User: I have a nanobody designed against an OmpR/PhoB-type domain-containing protein from Erysipelotrichaceae.

Target: MNQNLENAIVLQDGLFYDPDLEEIVFNEKKLPLTFSQQKVVRTLLDQKGAVVNRKALMQELWQTDTYISEGSLTTCVSRLRSRLKNLGMPDPIRTKKGIGYYIP

Starting nanobody: QVQLQESGGGLVQPGGSLRLSCAASGDISSFYQIGWYRQSPGKQRELVATIISSGGKYHVYSVKGRFTISRENAKNAWYLQMNSLKPEDTGVYYCHAIVTLLNRSWGQGTQVTVSS

Folding the sequences together gives this model.
Amino acid sequence: MNQNLENAIVLQDGLFYDPDLEEIVFNEKKLPLTFSQQKVVRTLLDQKGAVVNRKALMQELWQTDTYISEGSLTTCVSRLRSRLKNLGMPDPIRTKKGIGYYIP
Amino acid sequence: QVQLQESGGGLVQPGGSLRLSCAASGDISSFYQIGWYRQSPGKQRELVATIISSGGKYHVYSVKGRFTISRENAKNAWYLQMNSLKPEDTGVYYCHAIVTLLNRSWGQGTQVTVSS
């Protein structure tokens, strides 16, 4: 029995988010999220497909601990997208240009 | 705590149809995700279909085109229409809900057997 997939949140066909382990899973591949990436993903998921504007997301990232780098929200999302691409995983995050991000 | 109860399982011949129902004890309009999983003999429980909060419907490849998930918020219920059933669809089918990102519920399961 694969306990992680039974508790995971479906992002799209074959793509899951495991909130217990803070991982994105595609087929057999797993991508552990950094603290900042976890906050972004959870915040977007909490809004149930609605666009979350950049200011709101930055306020959530500001609430993480003192290890948040000087990187901007754009850097956090860009690094997550690069990590997904390097593992051959789909990108669940969409950009509303000039406004913010969402996970449909 | 939300309680889920499946119904509609049974024995059916290959090529036949069944409709599974899941009744929930709470208001499903606010649930984050609702879905169906199944466990075939000797295998791990696997996702069959889900409706996410934005309304998107996802079906695992092996059932796409044959199974359809749907919901009725007014009845606090969701369904799995299973057409063109095959012996490999045999298993225990569980309804599943993610009420919040940290709160999940499972039904007790209903047996579906596809055999001549």

How does it sit on the target?

Reply: All structures and effects here come from a prediction model, and real binding may differ. Numbering is sequential along each chain, not by an antibody scheme.

The nanobody covers a target strand carrying Ile9 and Val10, the flanking loops, and Leu45 on a nearby helix. Its Tyr32, Gln33, Ile98 and Leu101 surround target Ile9, while Gln33, Thr50, Ile52 and Tyr58 meet Val10. Its Ser30, Tyr32 and Ser53 touch target Lys48, and Arg104 hydrogen-bonds to Asn7. The framework contributes too: Arg45 forms a salt bridge with target Glu6, and Leu47 rests on Phe16.

User: With that as the parent, what does Q33W+Y58K do?

Reply: Predicted binding is much weaker. In the parent, CDR1's Gln33 hydrogen-bonds to the backbone of target Val10, and CDR2's Tyr58 lies against Val10, Gln12 and Asp13. The mutant has no reliable docking position. Losing the amide or the ring could be responsible, but the two effects cannot be separated.

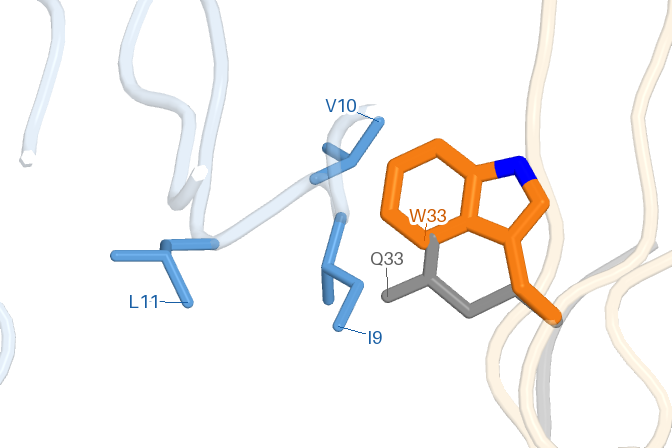
Q33W overlaid on the parent's pose near target Ile9, Val10 and Leu11, with the old side chain gray, the new one orange and target residues blue. These views use one predicted model apiece and draw its polar contacts as dashes; the text counts only contacts that most of the models share.

User: What about L101K?

Reply: This makes predicted binding much weaker, and the model finds no convincing pose. Leu101 in CDR3 sits against target Ile9 and Leu45, a hydrophobic patch where a charged amine is probably costly to bury.

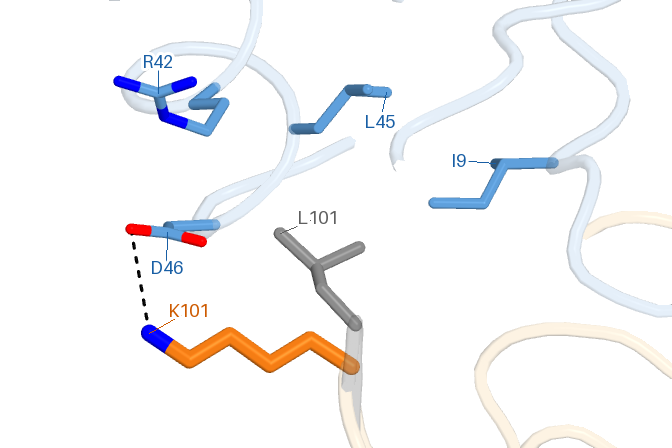
L101K beside target Ile9, Arg42, Leu45 and Asp46.

User: And Y32L?

Reply: Predicted binding is stronger, so this mutant becomes the parent. Tyr32 in CDR1 touches target Ile9, Leu45 and Lys48, whereas leucine keeps only Lys48. The contacts alone do not explain the gain, though a smaller nonpolar side chain may fit more easily here.

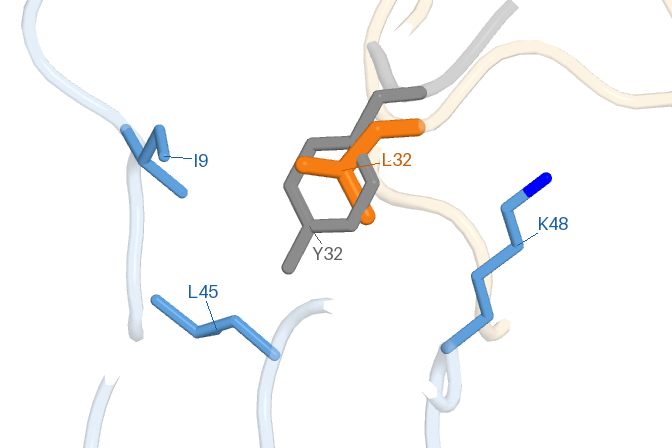
Y32L with target Ile9, Leu45 and Lys48.

User: How does L32V+L101K fare?

Reply: Predicted binding is much weaker, with no dependable pose. The parent's Leu32 touches target Lys48, and its Leu101 now reaches Ile9, Arg42, Leu45 and Asp46. L101K is disruptive even alone, so this says little about valine.

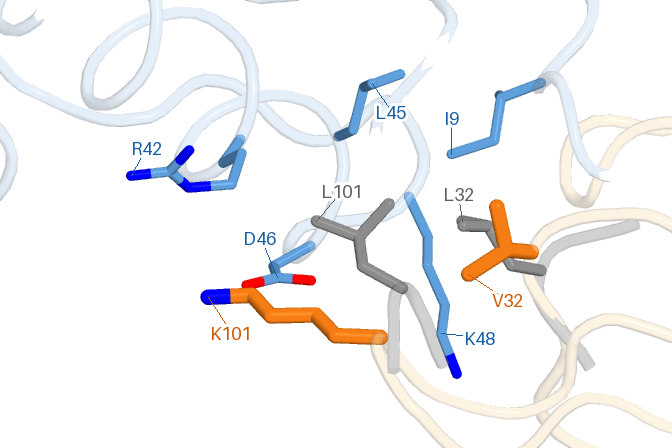
L32V+L101K overlaid on the parent's pose near target Ile9, Arg42, Leu45, Asp46 and Lys48.

User: What happens with S30W+S53T?

Reply: The pair gives weaker predicted binding. Trp30 in CDR1 keeps serine's backbone hydrogen bond to target Lys48, and Thr53 in CDR2 still touches that lysine, so the extra bulk finds no new partners. Elsewhere, binder Tyr58 loses Gln12 and Arg104 adds a hydrogen bond to Asn7. No clear cause emerges.

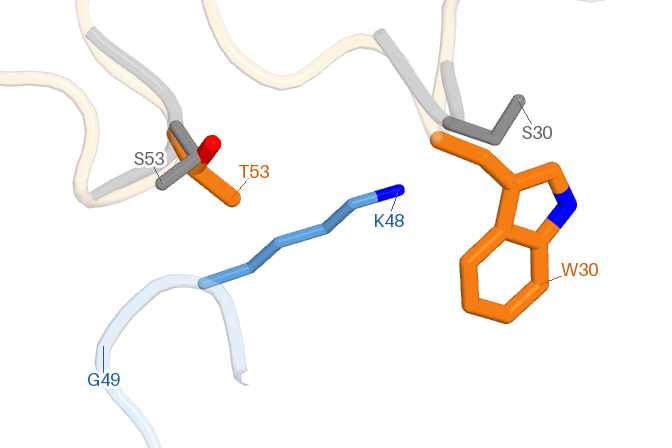
S30W+S53T near target Lys48 and Gly49.

User: What does F31Y change?

Reply: Predicted binding is about the same, and the parent stays. Neither ring makes lasting contact with the target from this CDR1 position, so the added hydroxyl has no apparent partner there.

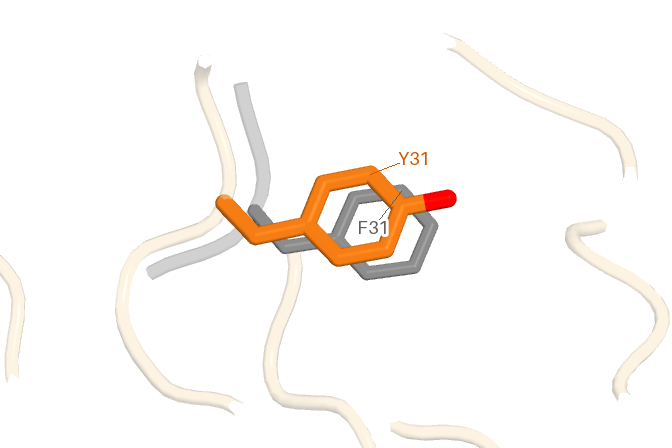
F31Y, with no target residue close enough to draw.

User: How about L32S?

Reply: Serine makes predicted binding weaker. It still touches target Lys48, but binder Ser30 and Ser53 both lose hold of that residue, and Tyr58 trades Val10 for Phe16. Leucine's nonpolar bulk may help keep the neighboring loops seated.

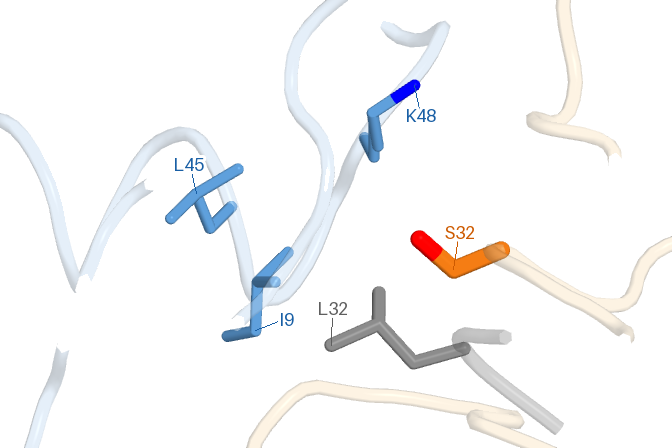
L32S with target Ile9, Leu45 and Lys48.

User: And Y58W+H96S?

Reply: Together they leave predicted binding much weaker. Trp58 keeps target Val10 and Asp13 but exchanges Gln12 for Phe16, which binder Leu47 loses. In CDR3, His96 only grazes target Glu6 and Asn7, and serine makes no steady contact. Binder Arg104 gains a hydrogen bond to the Ala8 backbone. The larger ring may displace Leu47, or histidine may support CDR3.

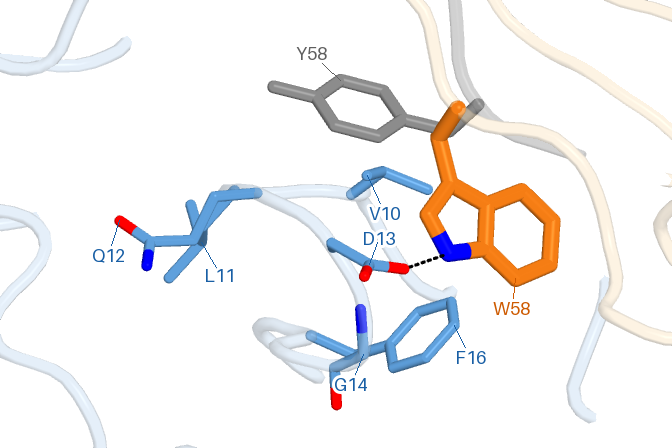
Y58W near target Val10, Gln12, Asp13 and Phe16.

User: What does L32F+R104K do?

Reply: Predicted binding is weaker. Phe32 adds target Leu45 to the Lys48 contact, and binder Leu102 picks up Pro19. In CDR3, Lys104 still hydrogen-bonds to target Asn7 but lacks the salt bridge that the parent's arginine makes with Asp20. That loss may matter, as may the return of a ring at 32.

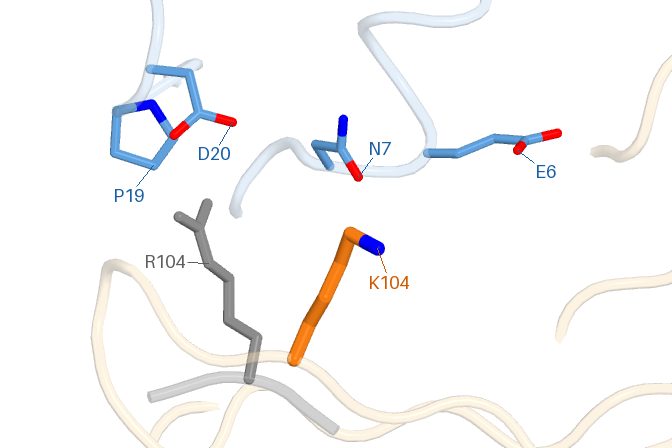
R104K near target Glu6, Asn7, Pro19 and Asp20.

User: What about S53W+I98M?

Reply: Predicted binding is stronger, and both mutations carry forward. Ser53 touches only target Lys48, while tryptophan also spans Ile9, Leu45, Ile103 and Pro104. Met98 in CDR3 keeps isoleucine's contact with Ile9. Nearby contacts shift, with binder Leu32 gaining Ile9 and Leu101 losing it. A broad ring covering nonpolar surface is a plausible explanation, though methionine may contribute.

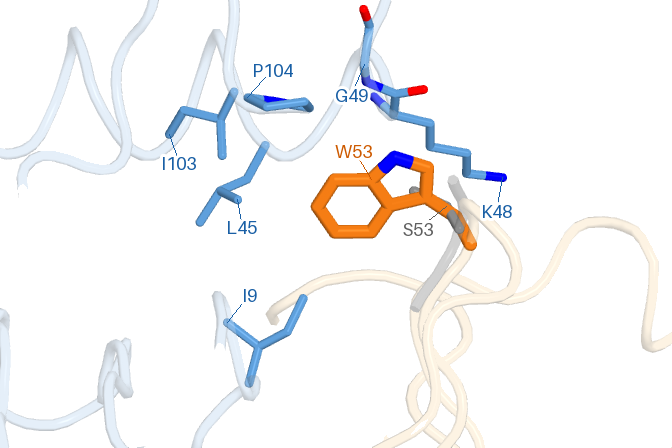
S53W among target Ile9, Leu45, Lys48, Ile103 and Pro104.

User: How does S30F+Y58S compare with that parent?

Reply: Its predicted binding is weaker. Phe30 simply keeps the backbone hydrogen bond to target Lys48. Ser58 hydrogen-bonds to Asp13 but gives up tyrosine's packing against Val10, Asp13 and Phe16, and binder Leu32 loses Ile9. The new polar bond may not repay the lost packing.

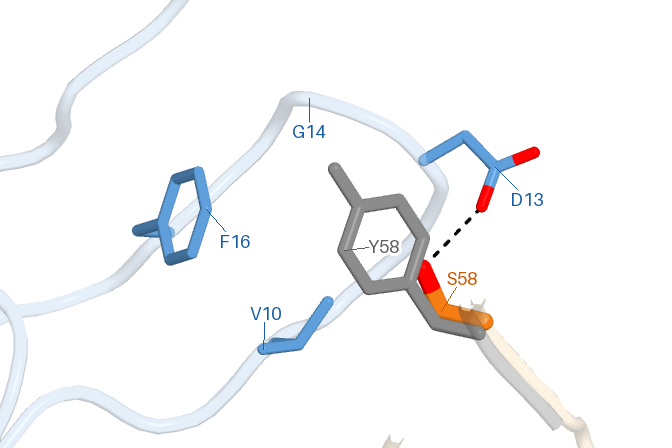
Y58S near target Val10, Asp13 and Phe16.

User: And S30N+W53G?

Reply: Here predicted binding is much weaker. Glycine loses all of Trp53's contacts, and Asn30 touches target Lys48 without the backbone hydrogen bond. Binder Leu101 shifts from Leu45 to Ile9, and Arg104 loses its bridge to Asp20. This fits an anchoring role for tryptophan, although S30N clouds the comparison.

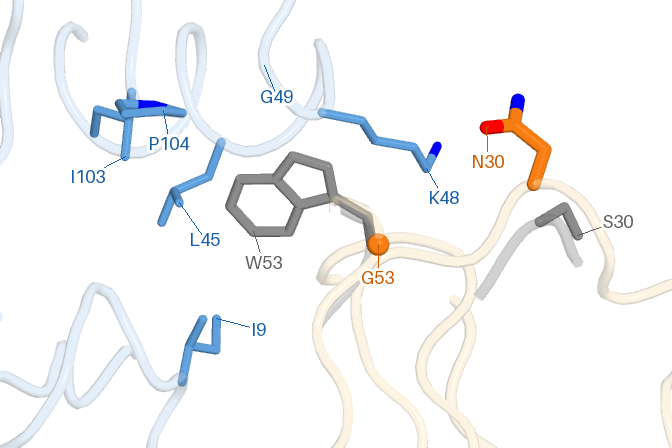
S30N+W53G near target Ile9, Leu45, Lys48, Ile103 and Pro104.

User: What does R104H do?

Reply: It results in weaker predicted binding. Histidine keeps the hydrogen bond and packing with target Asn7, but the Asp20 salt bridge disappears, as does a bond from binder Gln33 to the Ala8 backbone. Histidine is shorter and mostly neutral, and lysine also misses the bridge, so arginine's reach and charged guanidinium group probably both count.

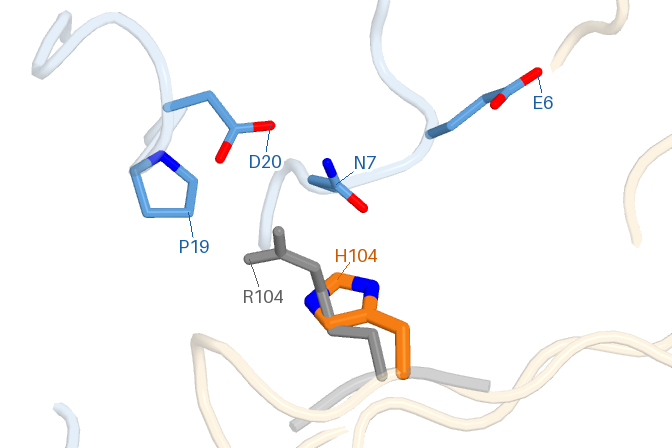
R104H near target Glu6, Asn7, Pro19 and Asp20.

User: What happens with L32R+M98R?

Reply: Predicted binding becomes much weaker. Arg32 leaves target Ile9, keeps Lys48 and hydrogen-bonds to the Leu45 backbone. Arg98 stays against Ile9 and adds hydrogen bonds to Asn7, while binder Arg104 gains a salt bridge with Glu6. These bonds may not offset placing two positive charges around a hydrophobic patch, one beside a lysine.

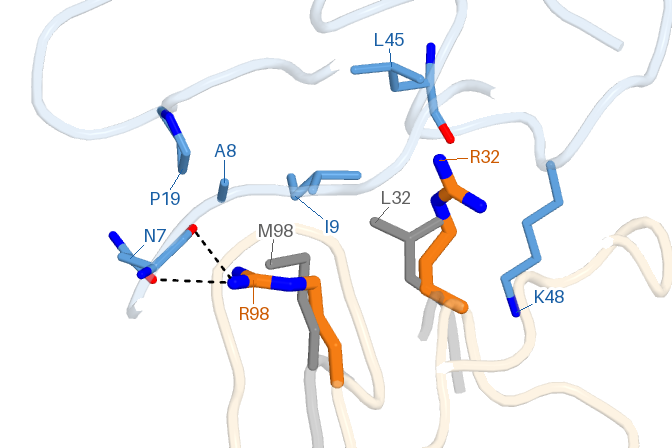
L32R+M98R near target Asn7, Ile9, Leu45 and Lys48.

User: How about Y58P+L102Y?

Reply: Predicted binding is stronger, making this the new parent. Pro58 keeps target Val10 and exchanges Asp13 and Phe16 for Gln12. In CDR3, Leu102 merely brushes target Asp20 and Arg42, whereas tyrosine rests against Pro19 and Arg42. Binder Trp53 also gains Leu11 and a hydrogen bond to the Ile103 backbone. Proline may stiffen CDR2, and aromatic rings pair well with proline and arginine, but neither mutation is seen alone.

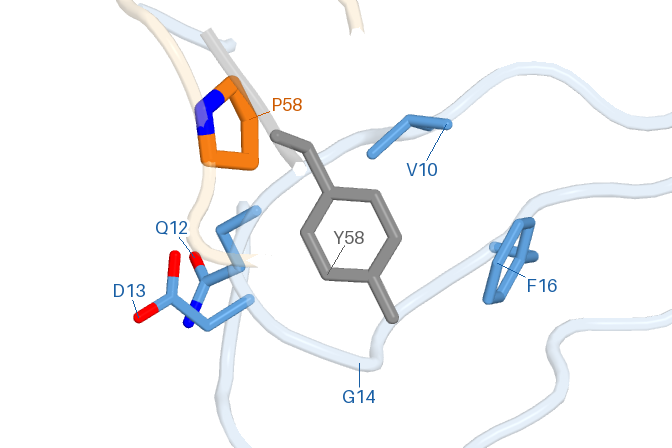
Y58P near target Val10, Gln12, Asp13 and Phe16.

User: And S30N+P58L?

Reply: This mutant's predicted binding is much weaker. Asn30 retains the backbone hydrogen bond to target Lys48, while Leu58 keeps Gln12 but loses Val10. Binder Trp53 slips off Ile9 and Leu11 and bonds to the Lys48 backbone, and Leu32 loses Lys48. CDR2 may sit differently without proline, though S30N could share responsibility.

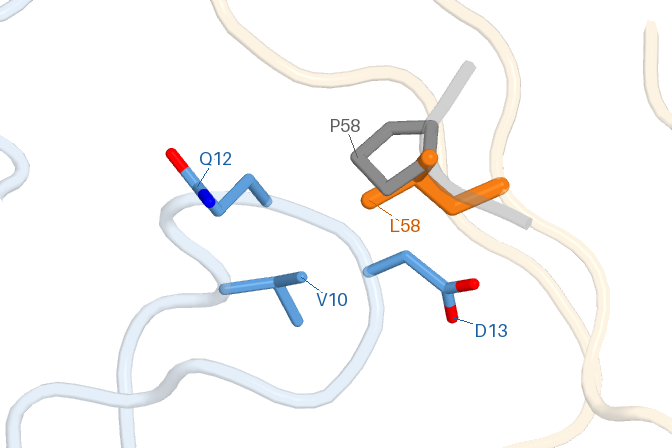
P58L near target Val10, Gln12 and Asp13.

User: What about M98V+R104H?

Reply: Predicted binding is weaker. Val98 keeps target Ile9 but not methionine's contact with Ala8. His104 touches Asn7 without the hydrogen bond or the Asp20 salt bridge. Binder Leu32 and Trp53 both lose Ile9. R104H is unfavorable alone, so valine's share is uncertain.

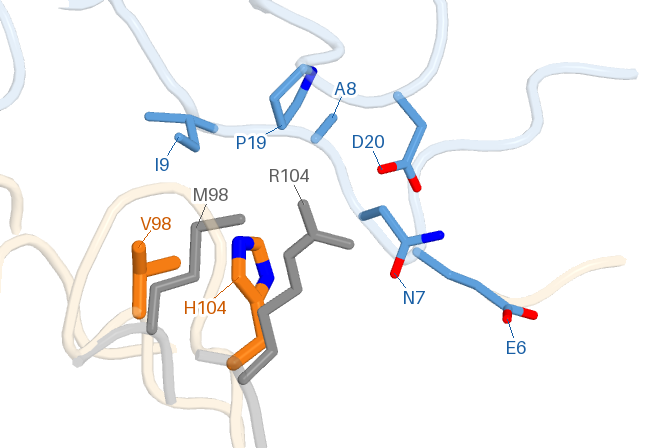
M98V+R104H near target Asn7, Ala8, Ile9 and Asp20.

User: Which design is best overall?

Reply: The one carrying Y32L+S53W+Y58P+I98M+L102Y. Its predicted binding is much stronger than the starting design's, and its interface is modelled with confidence.

Final nanobody: QVQLQESGGGLVQPGGSLRLSCAASGDISSFLQIGWYRQSPGKQRELVATIIWSGGKPHVYSVKGRFTISRENAKNAWYLQMNSLKPEDTGVYYCHAMVTLYNRSWGQGTQVTVSS

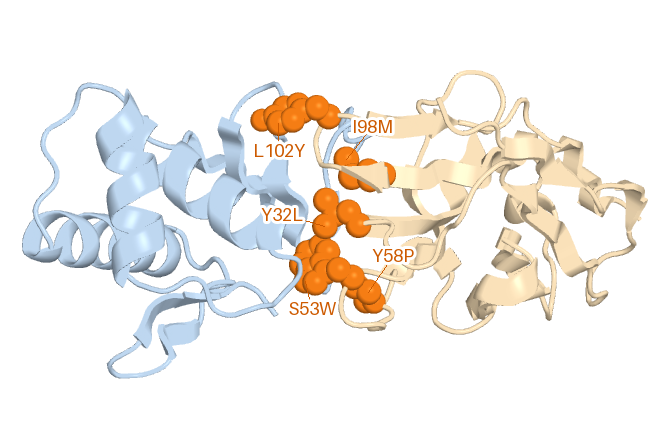
The final complex, with the target pale blue, the binder pale orange and side chains that differ from the start as orange spheres.

User: What does this target want from a binder?

Reply: The predictions favor nonpolar coverage of target Ile9 and Leu45. On the binder, that means a medium aliphatic side chain at 32, a large aromatic at 53 reaching toward target Pro104, and hydrophobic residues such as Met98 and Leu101.

Along the target strand, the best design keeps Gln33 bonded to the Val10 backbone, with Thr50, Ile52 and Pro58 against that valine. At the edge, the predictions favor binder Arg104 linking target Asn7 and Asp20, and Tyr102 against Pro19 and Arg42. Support for Trp53, Pro58, Met98 and Tyr102 comes only from paired mutations.

They argue against lysine at binder position 101, serine at 32 and histidine at 104, and more tentatively against arginines at 32 and 98 or stripping the ring from 53. Every mutant replacing Ser30 has weaker predicted binding, though each carries a second mutation. Extra hydrogen bonds do not appear to make up for disturbed hydrophobic packing.